# Nanobody contacts on a Geminicoccus DUF7696 protein

The target was a DUF7696 family protein from Geminicoccus. The site centred on a helical stretch near its C-terminus, where acidic and basic side chains surround a small hydrophobic patch. All structures and binding outcomes here were computed, and none was measured in an experiment.

Target sequence: MTGIKVRSELSDEPVDIYSEAWRHECECRYVLDGLHSKESRNRWLYGSPDGAQPADGNFPRGCVAKIRGVEAADRIKAGVLDIIQSRKTRAAASS

Starting nanobody, 113 residues: DVQLQASGGGSVQAGGSLRLSCVASQNLSNIFYSGWYRQVPGSQRERVALITRATIIYAGSVEGRFTISRDNAKNSIYLQMNNLKPEDSAVYYCRALAKGDYWGQGTQVTVSS

Numbering is sequential along each chain and follows no antibody scheme. Residues belong to the nanobody unless marked as the target's.

In the starting model, CDR1 placed F32 against target D82 and Y33 against target K77 and L81. In CDR3, L97 lay across target D74, R75 and A78, D101 formed a salt bridge with target R75, and R95 hydrogen-bonded to the backbone of target E71. Framework residues Y37, R47 and W103 gathered around target V70, E71 and D74.

Each trial was built on, and compared with, the best design so far, called the reference.

## CDR1 and the helix face

Trial 1 introduced Y33F/A54S/G100R, and the variant was predicted to be a much weaker binder than the starting design. Y33F removed the hydroxyl from the ring beside target K77 and L81, whereas A54 and G100 had made no lasting contact. The variant could not be placed reliably, so its contacts offered no explanation.

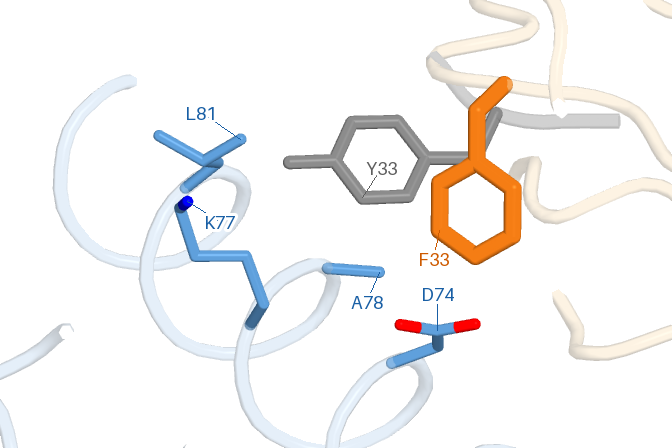
Y33F laid onto the earlier pose near target D74, K77, A78 and L81, with the old side chain gray, the new one orange and target residues blue. Only one of the repeated predictions is pictured each time, with dashes for its possible hydrogen bonds; some don't hold up in repeat predictions, and the text doesn't count them.

In trial 2, Y33F/A54S moved modelled binding downward. Again no dependable pose emerged. The loss was smaller than in trial 1, suggesting that G100R had added to the cost in that setting, but the remaining pair was unfavorable even without it.

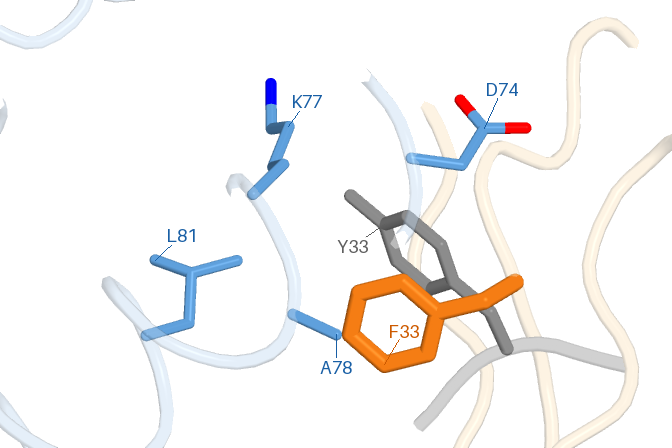
Y33F in trial 2, with target D74, K77, A78 and L81.

Following Y33F/T55S in trial 3, the nanobody was expected to bind far less tightly. T55 had no steady partner, and the variant's placement was uncertain. Y33F was common to all three losses, which hinted that the starting arrangement preferred tyrosine, although that substitution was never tested alone.

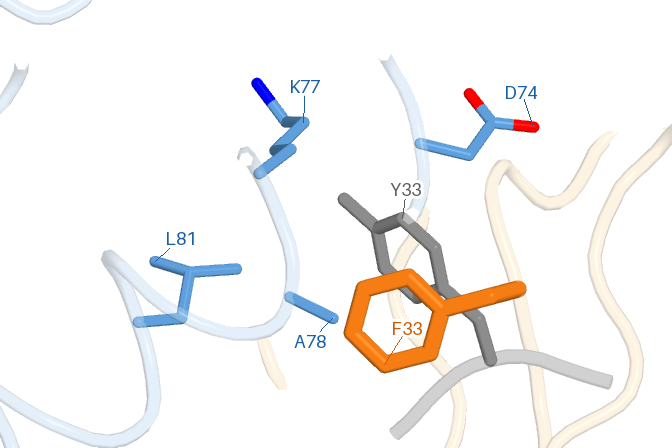
Y33F in trial 3, beside target D74, K77, A78 and L81.

For Y33R/R95S/A98L in trial 4, the prediction was impaired binding. Arginine put a positive charge where the ring had met target K77 and L81, and serine was probably too short to keep the bond from R95 to target E71. A98 had only grazed target D82. With no trustworthy pose, these remained possible causes, and the starting design stayed the reference.

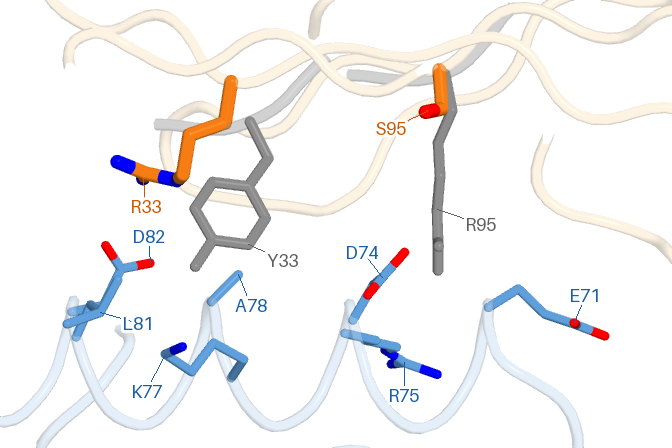
Y33R and R95S laid onto the earlier pose, with target residues including E71, D74, K77 and L81.

Carrying Y33F/A54S/L97F in trial 5, the nanobody was predicted to bind far better, and it became the reference. The pose shifted. F97 kept the leucine's contact with target R75 and reached target H24, while F33 moved from target K77 and L81 to target R75 and A78. In CDR2, S54 hydrogen-bonded to target D82 through both backbone and side chain, and rested against target Q85. F32 traded target D82 for target L10, R47 and L50 settled against target D74, and D101 drew away from target R75.

Only L97F separated this variant from trial 2, so it made the difference in that background. An aromatic ring can lie against histidine and the flat end of arginine, which plausibly favored a new orientation in which F33 and S54 became useful.

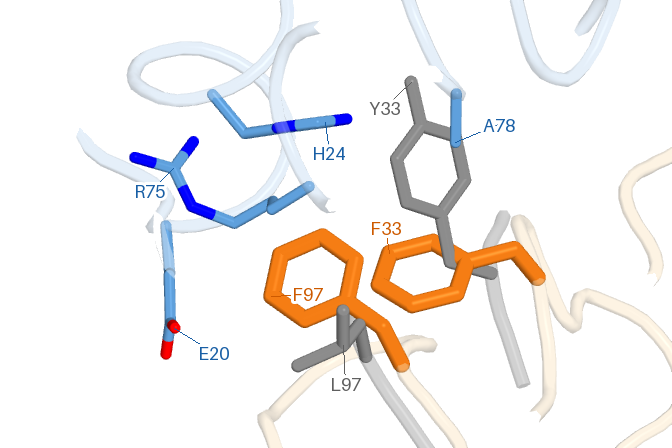
Y33F and L97F with target E20, H24, R75 and A78, the old binder laid onto the new pose.

## CDR2, CDR3 and the target's charged side chains

In trial 6, the L50R/K99N variant bound far less favorably in simulation than the new reference. L50 had sat against target D74, and K99 had just brushed target E20. Arginine near aspartate might look attractive, but R47 already occupied that area, so crowding or repulsion was possible. No reliable pose was available to check this or to assess K99N.

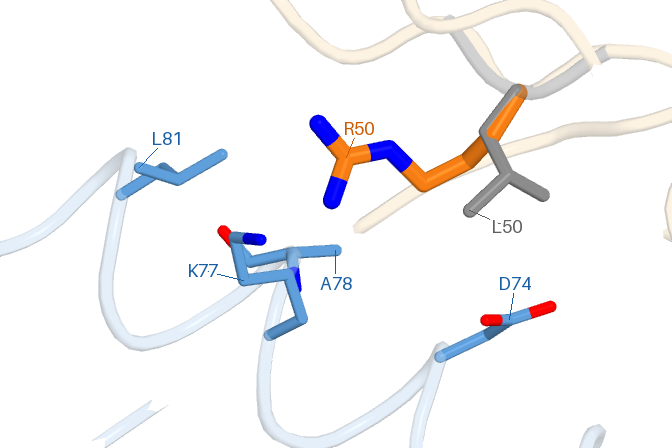
L50R laid onto the earlier pose, with target D74, K77, A78 and L81.

Trial 7 made S54A/D101R, giving a much weaker predicted binder. Without its hydroxyl, residue 54 lost its hold on target D82 and Q85. R101, replacing an aspartate with no steady contact, brought its positive charge close to target R75. The pose shifted, and F33 slid back to target K77 and L81. Lost hydrogen bonds and charge repulsion could both have contributed.

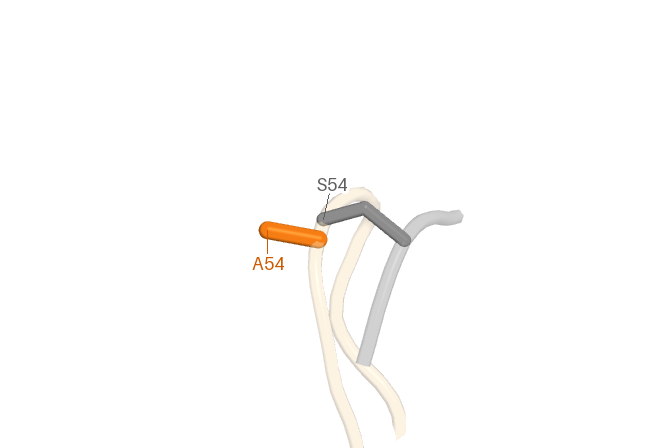
S54A, with the old binder laid onto the new pose and no target residue near enough to draw.

After S54V/F97L in trial 8, computed binding fell sharply. Valine had no hydroxyl to offer target D82, and leucine removed the ring that had met target H24 and R75. The variant had no convincing pose. The loss fitted the interpretation of trial 5, though it could not be divided between the substitutions.

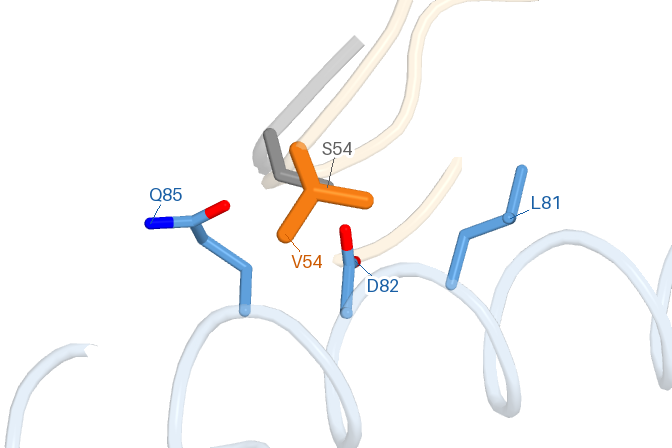
S54V laid onto the earlier pose, with target L81, D82 and Q85.

With T52I/S54A/R95H in trial 9, the nanobody was expected to hold the target much less tightly. T52 had touched target A78 and, like S54, hydrogen-bonded to target D82. Both hydroxyls were now gone, and histidine offered less reach toward target E71 than arginine. The new placement was unresolved, but leaving a carboxylate without its hydrogen-bond donors was a likely cost.

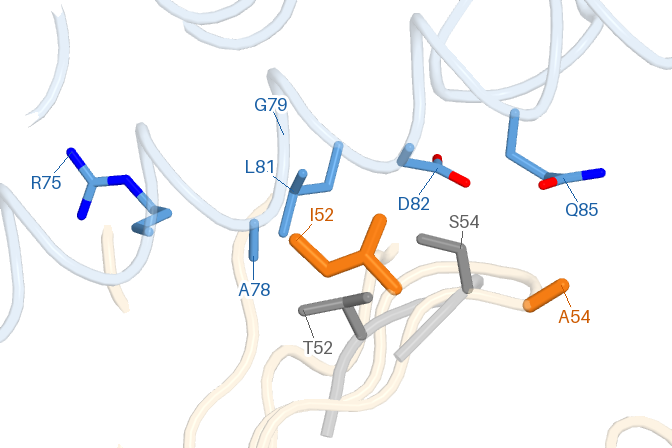
T52I and S54A, with target residues including A78, L81, D82 and Q85.

The prediction for R53S/G100N in trial 10 was severely impaired binding. R53 had bonded to target D82 through its backbone, which serine could in principle also do, and G100 had no stable contact. Those contacts did not explain the loss, and the variant yielded no dependable pose.

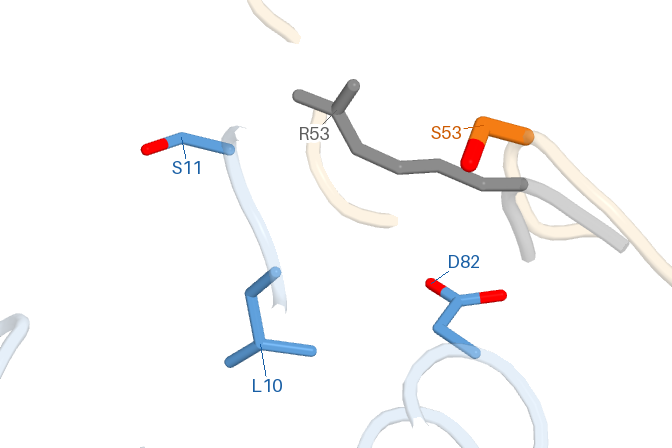
R53S with target L10, S11 and D82.

Carrying R53K/R95S in trial 11, the nanobody bound far worse in the model. K53 preserved the backbone bond to target D82 and added a hydrogen bond to the backbone of target L10. S95 gave up target E71 for a hydrogen bond to target R75, D101 gained a salt bridge to that same arginine, and Y37 reached target V70. Losing the link to target E71 may have outweighed these gains, although R53K could not be cleared of blame.

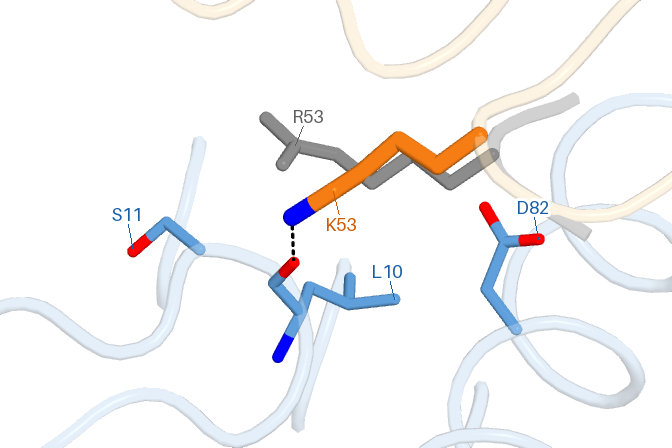
R53K with target L10, S11 and D82.

## Around the rim of the interface

In trial 12, the simulated F32L/S54G/G100L variant bound much less favorably. F32 had lain against target L10 and S11, whereas L32 only skimmed target D82. G54 kept none of the serine's contacts, and L100, like the glycine before it, found no steady partner. The smaller side chains at 32 and 54 were both plausible causes.

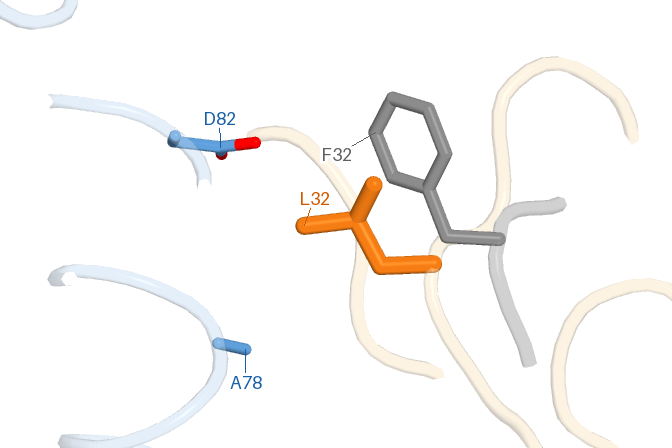
F32L with target A78 and D82, the old binder laid onto the new pose.

Trial 13 built I57F/D101E from the reference, still the trial 5 design, and produced a far weaker predicted binder. I57 had lightly touched target K77 and L81, and D101 had no persistent contact. A phenyl ring may have been too bulky there, but without a reliable pose the cause stayed unclear.

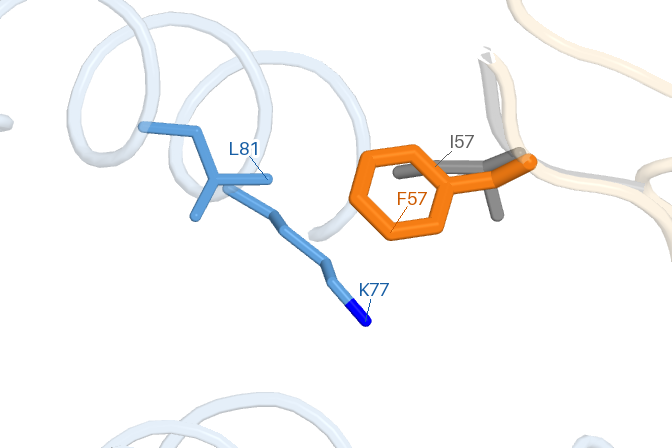
I57F with target K77 and L81.

In trial 14, T55S/G100R moved predicted binding upward, and both substitutions were carried forward. T55 had only grazed target L81, but S55 packed against it. I57 also closed onto that leucine, and S54 sat more snugly on target D82. Removing the threonine's methyl group may have let CDR2 settle closer. Position 100 still made no steady contact, so any contribution from the arginine was unexplained. Both substitutions had appeared in losing variants of the starting design, suggesting that context mattered.

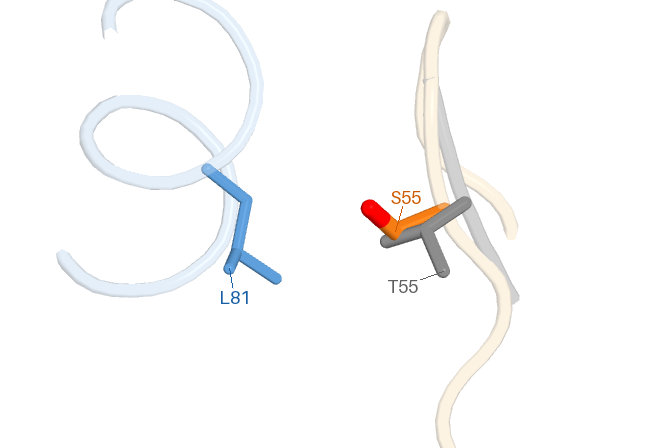
T55S with target L81.

Following A59G/K99S in trial 15, the nanobody was expected to bind more tightly, and this variant became the reference. Residue 59 remained in marginal contact with target Q53. S99 brushed target E20, as the lysine had, and also target A21. Elsewhere, F32 gained contact with target H24. Smaller side chains might have allowed a subtle adjustment, but their own contacts did little to explain the gain.

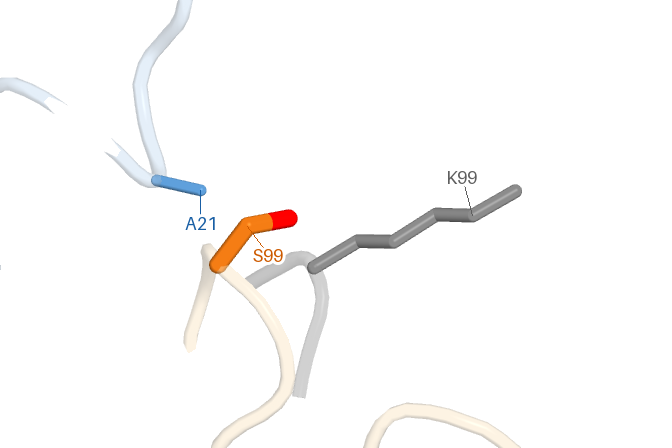
K99S with target A21.

For F32V/F33G/S99E in trial 16, the model indicated impaired binding. V32 touched target A78 in place of target L10, A21 and H24, and G33 lost the ring's contacts with target R75 and A78. E99 stayed peripheral. Although Y37 and R53 gained some packing, target D82 lost its hydrogen bonds to T52 and to the backbones of R53 and S54. The CDR1 rings may therefore have helped position CDR2 as well.

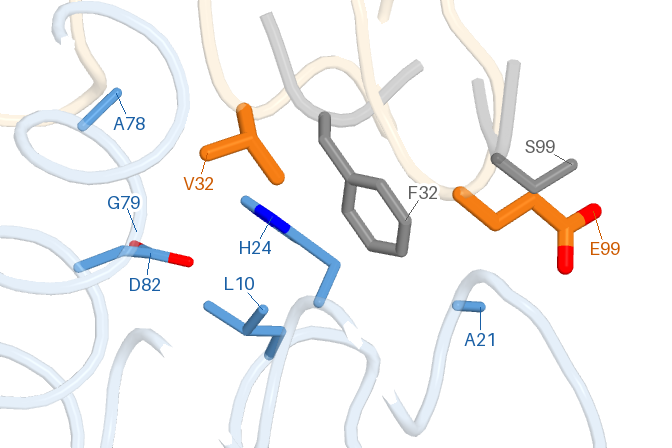
F32V and S99E, with target residues including L10, A21, H24, A78 and D82.

## The interface as a whole

The best design came from trial 15 and carried Y33F/A54S/T55S/A59G/L97F/K99S/G100R. It was predicted to bind far better than the start, and its interface was modelled with confidence.

Final sequence: DVQLQASGGGSVQAGGSLRLSCVASQNLSNIFFSGWYRQVPGSQRERVALITRSSIIYGGSVEGRFTISRDNAKNSIYLQMNNLKPEDSAVYYCRAFASRDYWGQGTQVTVSS

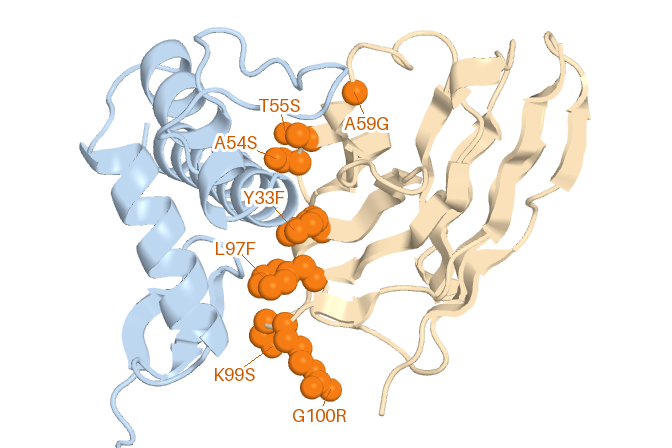
The final complex, with the target pale blue, the binder pale orange and side chains that differ from the start as orange spheres.

The predictions favored an aromatic centre, with F97 against target H24 and R75, F33 over target R75 and A78, and F32 reaching target L10, A21 and H24. The evidence was most direct for F97. They also favored small hydroxyl side chains at 52 and 54, which joined the CDR2 backbone in hydrogen-bonding to target D82, while small S55 and aliphatic I57 covered target L81. Further along the helix, R95, Y37, W103 and a salt bridge from R45 held target E71, and Y37, R47 and L50 met target D74.

The changes to avoid, judged from variants with several substitutions each, were removing those rings or hydroxyls, shortening R95, replacing R53, enlarging residues 50 or 57, and putting a positive charge at 101 beside target R75.